# A nanobody against 7,8-dihydroneopterin aldolase

The target is 7,8-dihydroneopterin aldolase from Bacteroidota.

Target sequence: MENRITINDIRSYAFHGCMAEEEKTGAFFRTDVEMETDFRQAAENDDISGTVNYAAVYGIVQAEMKIRSRLIENVAYRIFVSIKKTFPQIKHLRIRVAKLNPPMDGNVGSAAVEIND

Starting nanobody, numbered sequentially like the target: QVQLQESGGGLVQAGGSLRLSCAASGHTDSIKAVGWFRQAPGKEREFVGAILWIVGYASYADSVKDRFTISRDNAKNTVYLEMNNLKPEDTAVYYCAAGVSGNAWWPREGEYNYWGQGTQVTVSS

The predicted pose of the binder on its target:
């Protein structure tokens, strides 16, 4: 049985990018988080100790997004590491970070990176 | 394995401010969240707020929101509770607690593995 918790469509305004202009003019980002963890006992007993607090995961994402990176890969990696360290019970973690309407590609809806373990 | 020591308690007049410290020692790499709780005489211990260790994201009980701030100094393995605009109702023994999972960020005592001895805060009217 695969048990998953997802947090979809986390929106952030942030300043990630390699261009100097991106330090001053930010972009909108979408982050999606998917976590596999065994929460069967938490679900049966209505007990938080057997699951992952998705409000805390949201907080990690937003805190890391506030720290500027030149590469989307770097912010995605920091989010991934921080979540894994904070919630060692996560068996598999997928993080997707997308820069929406990237400023150099007027014909591109988003550019995204994804990290899976 | 983890030891916690609160400090900074004392007597303060209503409207005043106080800063509590929670110094962690021992196996501090295992800490994922630190919470603050308080217990007034004759009452059950109640959640005040908590902070995620690695990123510094904090949450607060509604009764102290906008008056209390939790911060961290990971170089000193210390978490702070800055209390402003104190009221007589804030009089209590304040405890810090540490959890080895981010679930400790939740406002339940059972999620916290290590507890300090407490420090008394008294707010006079």
């Amino acid at each position: 049985m695969e048990n998953r918790i997802t947090i979809n469509d986390i929106r952030s305004y942030a300043f990630h990018g390699c261009m100097a202009e991106e330090e001053k003019t930010g972009a909108f980002f979408r982050t999606d988080v998917e976590m596999e963890t065994d929460f069967r006992q938490a679900a049966e007993n209505d007990d938080i100790s057997g699951t992952v607090n998705y409000a805390a995961v949201y907080g990690i994402v937003q805190a890391e997004m506030k720290i500027r990176s030149r590469l989307i890969e770097n912010v995605a990696y920091r989010i991934f590491v921080s979540i894994k360290k904070t919630f060692p019970q996560i068996k598999h973690l997928r993080i997707r970070v997308a820069k929406l309407n990237p400023p150099m590609d007027g014909n591109v809806g988003s550019a995204a990176v994804e990290i899976n373990d | 394995q983890v030891q916690l020591q609160e400090s900074g308690g004392g007597l303060v007049q209503a409207g005043g401010s106080l800063r509590l410290s929670c110094a962690a020692s021992g196996h501090t790499d295992s800490i994922k969240a630190v919470g603050w709780f308080r217990q007034a005489p004759g009452k059950e211990r109640e959640f005040v707020g908590a902070i995620l260790w690695i990123v510094g994201y904090a949450s607060y009980a509604d009764s102290v929101k906008d008056r209390f701030t939790i911060s961290r100094d990971n170089a000193k393995n210390t978490v702070y509770l800055e209390m402003n605009n104190l009221k007589p109702e804030d009089t209590a023994v304040y405890y810090c607690a540490a959890g080895v999972s981010g679930n400790a960020w939740w406002p339940r005592e059972g999620e916290y593995n290590y507890w300090g001895q407490g420090t008394q805060v008294t707010v006079s009217s």

Every structure and binding outcome here comes from computation rather than experiment.

## Round 1: Y57K, S101I

The starting nanobody is the first template. Its Y57, in CDR2, rests on target G59, while S101, in CDR3, grazes target T86, F87 and Q89. Together, Y57K and S101I make predicted binding much weaker. No reliable pose emerges. Lysine may be a poor cover for the helix surface at target G59, but either swap could be responsible.

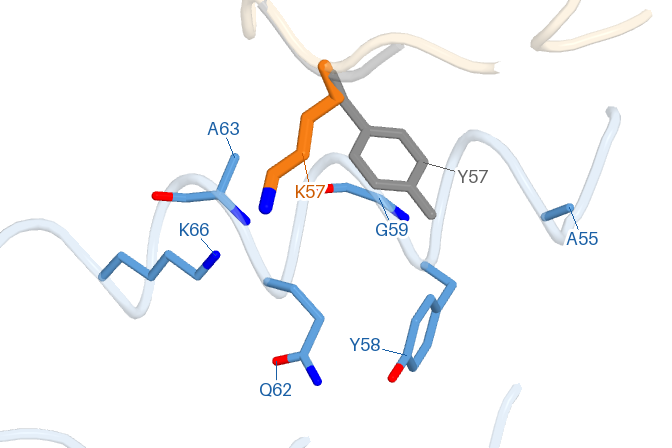
Y57K laid onto the template's pose near target A55, G59 and Q62, with the old side chain gray, the new one orange and target residues blue. In every panel, a dashed line is a polar contact in that particular model; a bond that most other predictions lack is treated as absent in the text.

## Round 2: Y57L, V100T

Binder Y57 lies on target G59, and V100, in CDR3, has no steady contact. Swapped into the template, Y57L and V100T boost predicted binding, and both carry forward.

L57 still covers target G59, where the absence of a side chain plausibly leaves room for a nonpolar group. T100 brushes target P88, and binder S101 gains a hydrogen bond to target Q89. Binder E111 no longer sits near the like charge of target D47, which may help. The gain comes despite binder L52 leaving target A56 and binder N103 losing its bond to the target I48 backbone.

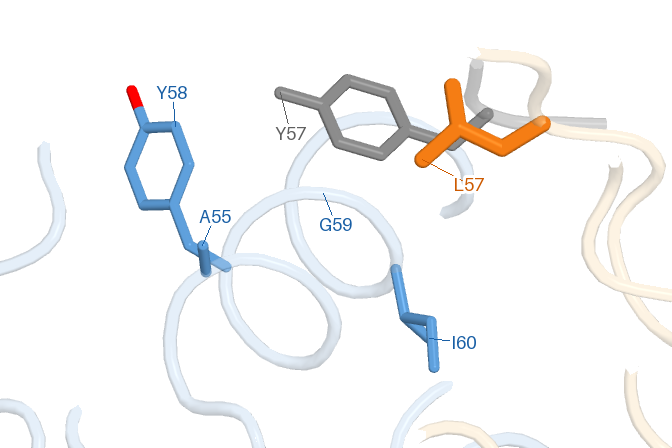
Y57L beside target A55, Y58, G59 and I60.

## Round 3: L52W, E111Y

Binder L52, in CDR2, packs against target I60, and E111, in CDR3, against target S49. Applying L52W and E111Y yields a much looser predicted binder, with no dependable pose. Either aromatic ring could be too bulky for its site.

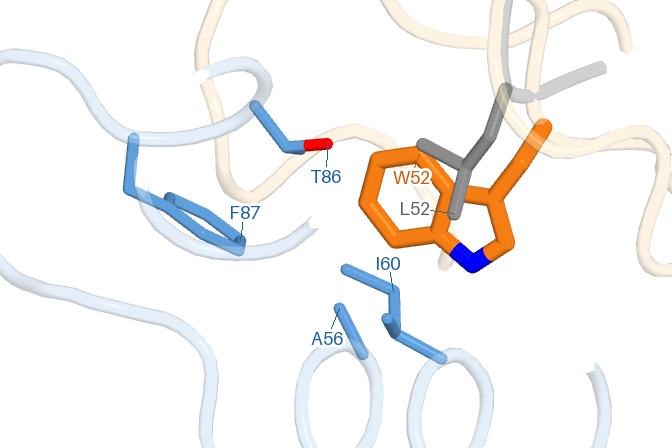
L52W with target A56, I60, T86 and F87.

## Round 4: K32F, W105Y, R108D, E109Q

Binder K32, in CDR1, hydrogen-bonds to the target K85 backbone and lies along target K85, T86 and P88. In CDR3, W105 covers target A55 and A56, R108 leans on target I48, and E109 has no stable partner. After K32F, W105Y, R108D and E109Q, the binder is expected to bind far more loosely. It cannot be placed with confidence. Phenylalanine cannot donate lysine's hydrogen bond, and aspartate may be repelled by target D47, though no swap is isolated.

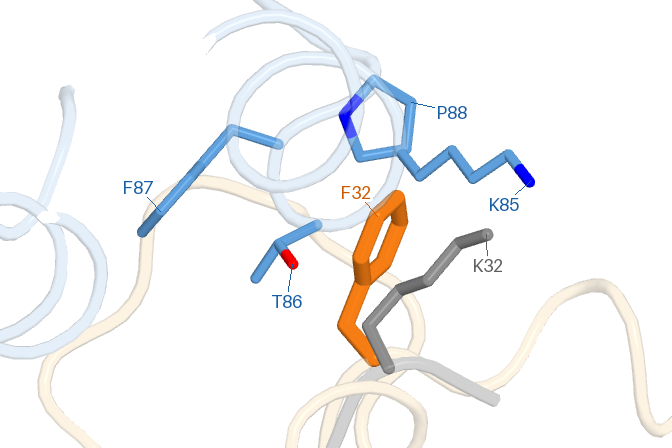
K32F laid onto the template's pose beside target K85, T86, F87 and P88.

## Round 5: T100N, N103T

Binder T100 only skims target P88, whereas N103, in CDR3, hydrogen-bonds to the backbone of target T51 and N53. The T100N and N103T variant is predicted to bind much less tightly than the template. Its pose is uncertain. Threonine is shorter than asparagine and lacks its amide, so it probably cannot bridge both backbone sites.

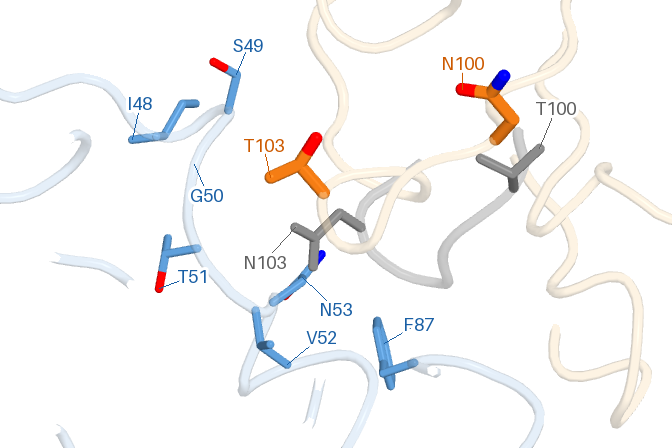
N103T and T100N near target I48, T51, N53 and F87.

## Round 6: S101G, E111S

Binder S101 hydrogen-bonds to target Q89, and E111 rests against target S49. S101G with E111S makes computed binding far weaker, leaving no trustworthy pose. Glycine removes the bonding hydroxyl and may loosen CDR3, while serine at 111 may fall short of the target.

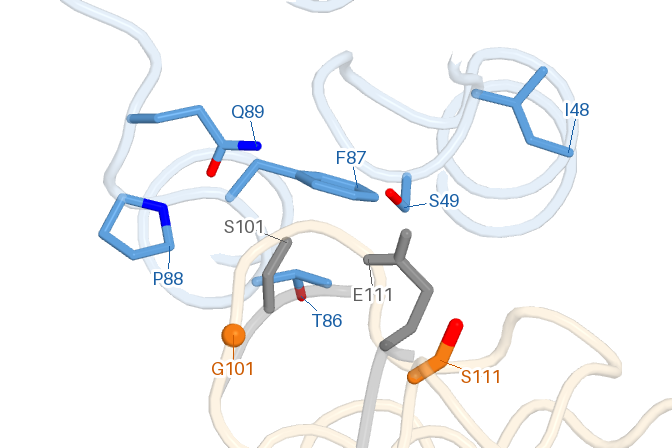
S101G and E111S with target S49, T86, P88 and Q89.

## Round 7: I54P, T100I

Binder I54, in CDR2, sits against target S82 and K85, and T100 lightly touches target P88. Introduced into the template, I54P and T100I impair predicted binding. P54 keeps target K85 but trades S82 for T86, which binder L52 now also reaches. I100 still only grazes target P88. Proline may seat CDR2 less well on this helix, although the contacts do not clearly explain the decline.

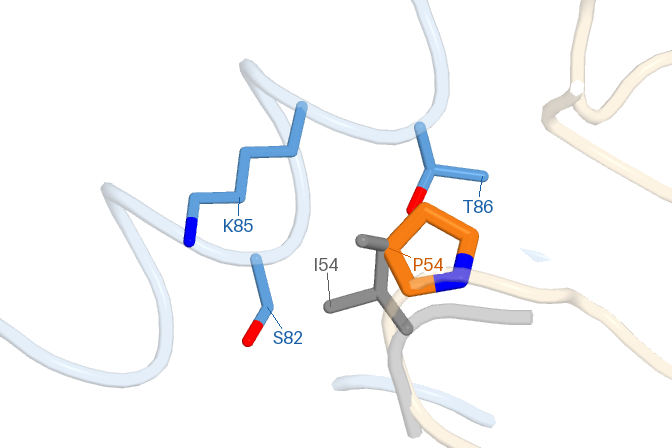
I54P against target S82, K85 and T86.

## Round 8: S101G, R108G

Binder S101 bonds to target Q89, and R108 lies against target I48. Applied together, S101G and R108G yield a far looser binder in the prediction. No convincing pose is found. Two glycines strip away contacting side chains and probably make CDR3 more flexible. S101G has now accompanied two large losses, though never alone.

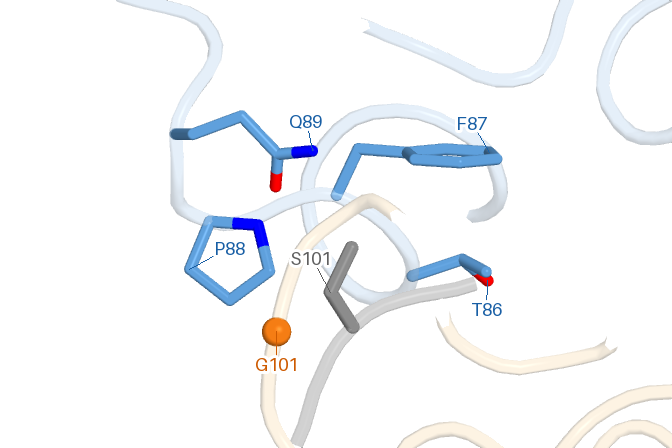
S101G laid onto the template's pose near target T86, F87, P88 and Q89.

## Round 9: K32F, L57Q

Binder K32 bonds to the target K85 backbone and contacts target K85, T86 and P88, while L57 covers target G59. After K32F and L57Q, predicted binding is much looser, and the pose is unresolved. As in round 4, position 32 loses its side-chain donor. Glutamine also brings a polar group to a spot that seems to prefer a hydrophobic one.

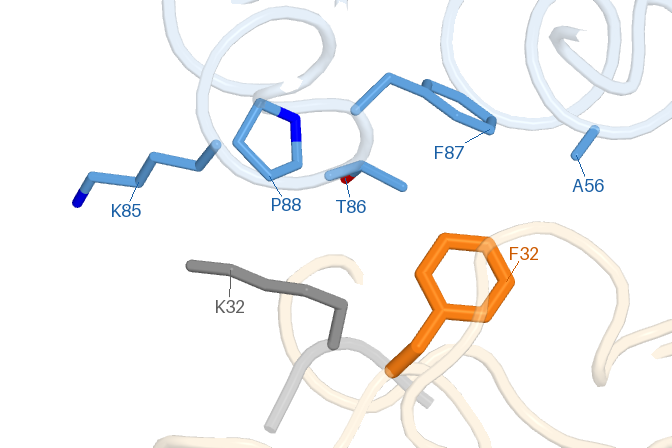
K32F near target A56, K85, T86 and P88.

## Round 10: A58P, S101N

Binder A58, in CDR2, makes no steady contact, and S101 hydrogen-bonds to target Q89. The A58P and S101N variant is predicted to bind more tightly, and it becomes the template.

N101 preserves the bond to target Q89, and P58 stays off the target. Binder W106 adds contact with target V52, while E111 stops packing against target S49. Asparagine may reach its partner more comfortably, or proline may stiffen CDR2. The two effects cannot be separated.

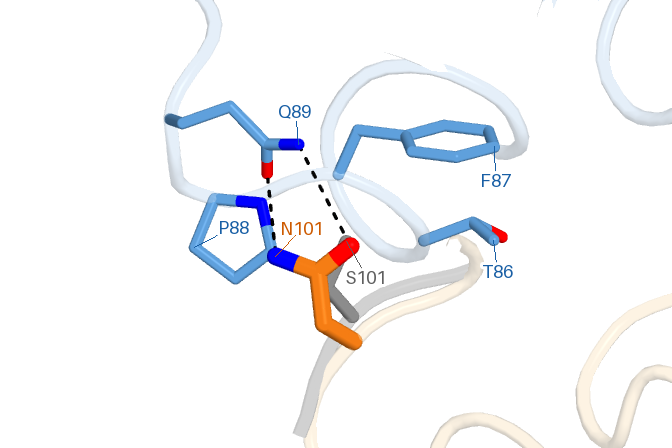
S101N beside target T86, F87, P88 and Q89.

## Round 11: L52D, L57N, G102L, N103K

Binder L52 packs against target A56 and I60, and L57 against target G59. In CDR3, G102 forms a backbone-to-backbone hydrogen bond with target T86, while N103 bonds to the target T51 and N53 backbone and touches V52. L52D, L57N, G102L and N103K make modelled binding much weaker, with no credible pose. Polar groups probably suit the nonpolar helix face poorly, and the larger CDR3 residues may obstruct the backbone bonds.

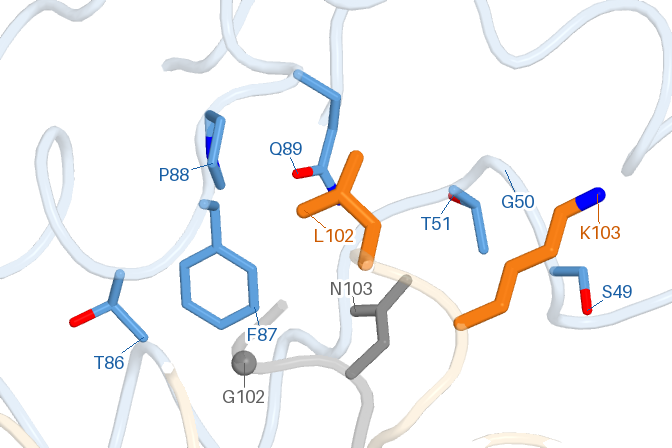
N103K and G102L laid onto the template's pose near target G50, T51, T86 and F87.

## Round 12: N101K, R108G

Binder N101 bonds to target Q89, and R108 rests on target I48. Swapped into the template, N101K and R108G severely impair predicted binding. Neither new residue holds a steady contact. Binder I54 picks up target I60, but both it and K32 stop packing against target K85, and G102 loses its bond to target T86. The spread of these losses suggests that CDR3 helps position the whole binder.

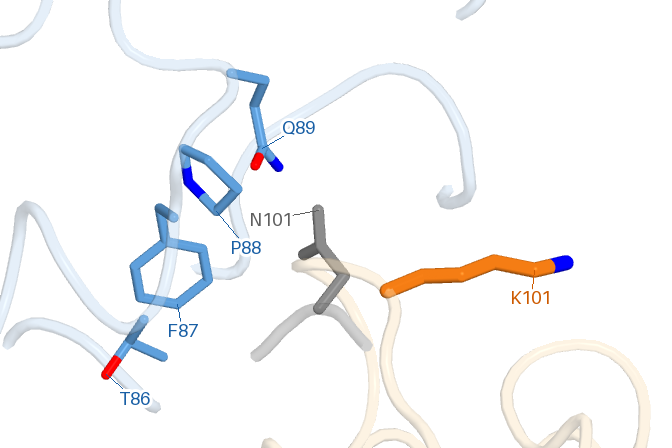
N101K with target T86, F87, P88 and Q89.

## Round 13: G102A, N103M, R108Y, E111Q

Binder G102 and N103 bond to the backbone of target T86, T51 and N53. R108 contacts target I48, and E111 now hydrogen-bonds to target S49. Applying G102A, N103M, R108Y and E111Q yields a much looser predicted binder that has no well-defined pose. Methionine cannot reproduce asparagine's bonds, and even alanine may crowd position 102, but the cause remains ambiguous.

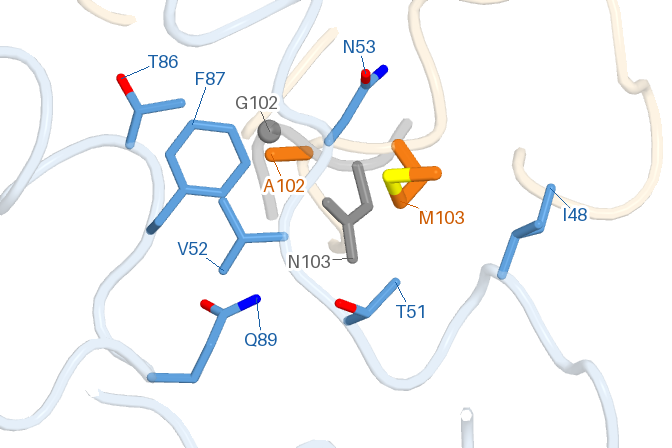
N103M and G102A near target T51, V52, N53 and T86.

## Round 14: N101T, W105M

Binder N101 bonds to target Q89, and W105 lies across target A55 and A56. After N101T and W105M, the binder is expected to bind far more loosely. No reliable pose results. Two small alanines plausibly offer a flat surface that a broad ring covers better than methionine does. Branched threonine may also fit position 101 poorly, despite sharing serine's hydroxyl.

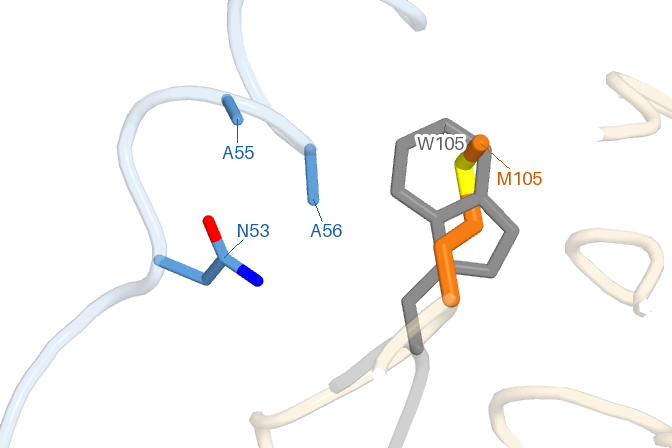
W105M beside target N53, A55 and A56.

## Round 15: K32R, W53L, I54V, W106G

Binder K32 bonds to the target K85 backbone and packs against target K85 and T86. W53, in CDR2, has no steady contact, and I54 touches target S82 and K85. W106, in CDR3, spreads over target I48, T51, V52 and N53, hydrogen-bonding to the last. The variant with K32R, W53L, I54V and W106G is predicted to bind more tightly, and all four swaps enter the template.

R32 and V54 retain their predecessors' contacts, while L53 and G106 have no steady ones. Binder N101 exchanges its bond to target Q89 for packing, and E111 packs against target S49 again. The contacts do not explain the gain, but W106 proves dispensable in this combination despite its broad footprint.

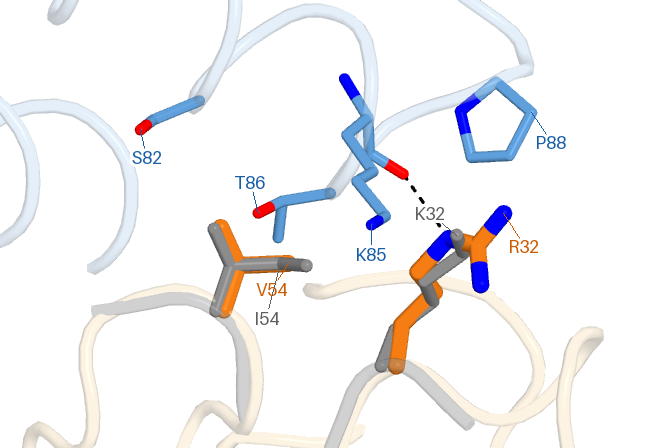
K32R and I54V with target S82, K85, T86 and P88.

## Round 16: V54I, E111D

Binder V54 touches target S82 and K85, while E111 lies against target S49 and bonds to its backbone. V54I with E111D makes predicted binding weaker. I54 keeps only target S82, D111 merely brushes target S49, and binder N101 loses its packing against target Q89. Aspartate, one carbon shorter, probably cannot reach the backbone. Isoleucine served in earlier templates, so any cost from it may depend on its neighbours.

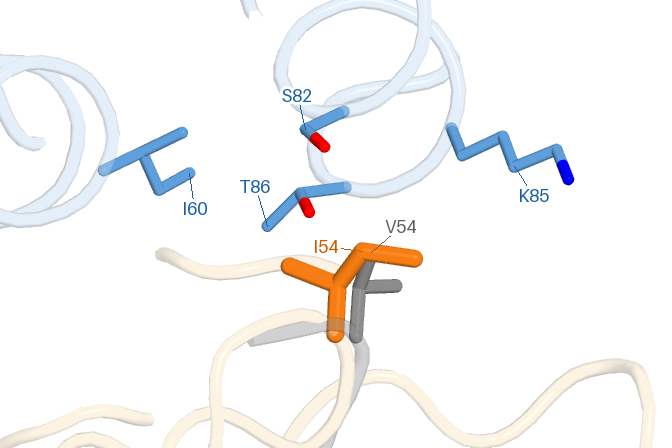
V54I near target I60, S82, K85 and T86.

## What the target wants

The best design is the round 15 template, carrying K32R, W53L, I54V, Y57L, A58P, V100T, S101N and W106G. It is predicted to bind far better than the start, with moderate confidence in the modelled interface.

Final sequence: QVQLQESGGGLVQAGGSLRLSCAASGHTDSIRAVGWFRQAPGKEREFVGAILLVVGLPSYADSVKDRFTISRDNAKNTVYLEMNNLKPEDTAVYYCAAGTNGNAWGPREGEYNYWGQGTQVTVSS

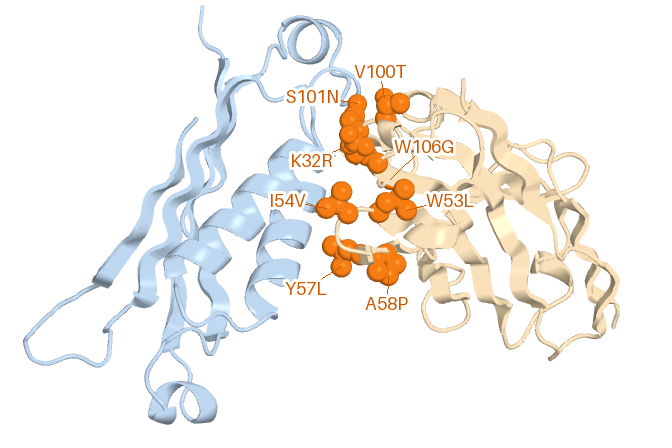
The final complex, with the target pale blue, the binder pale orange and side chains that differ from the start as orange spheres.

Every round combines swaps, so preferences at single positions are inferences. The predictions favor nonpolar cover for the target's helices: binder L52 on target A56 and I60, V55 on target I60, L57 on target G59, and the broad W105 ring on target A55 and A56. A compact aliphatic residue at binder 54 suits target S82 and K85.

They also favor hydrogen bonds to the target's backbone. Binder 32 offers lysine or arginine to target K85, G102 pairs with target T86, N103 bridges target T51 and N53, and E111 reaches target S49. Serine or asparagine at binder 101 suits target Q89, and the long R108 side chain rests on target I48.

The predictions argue against polar or charged residues at binder 52 and 57, added aromatic bulk at 32 and 52, glycine at 101 or 108, shorter side chains at 111, and replacing G102, N103 or W105.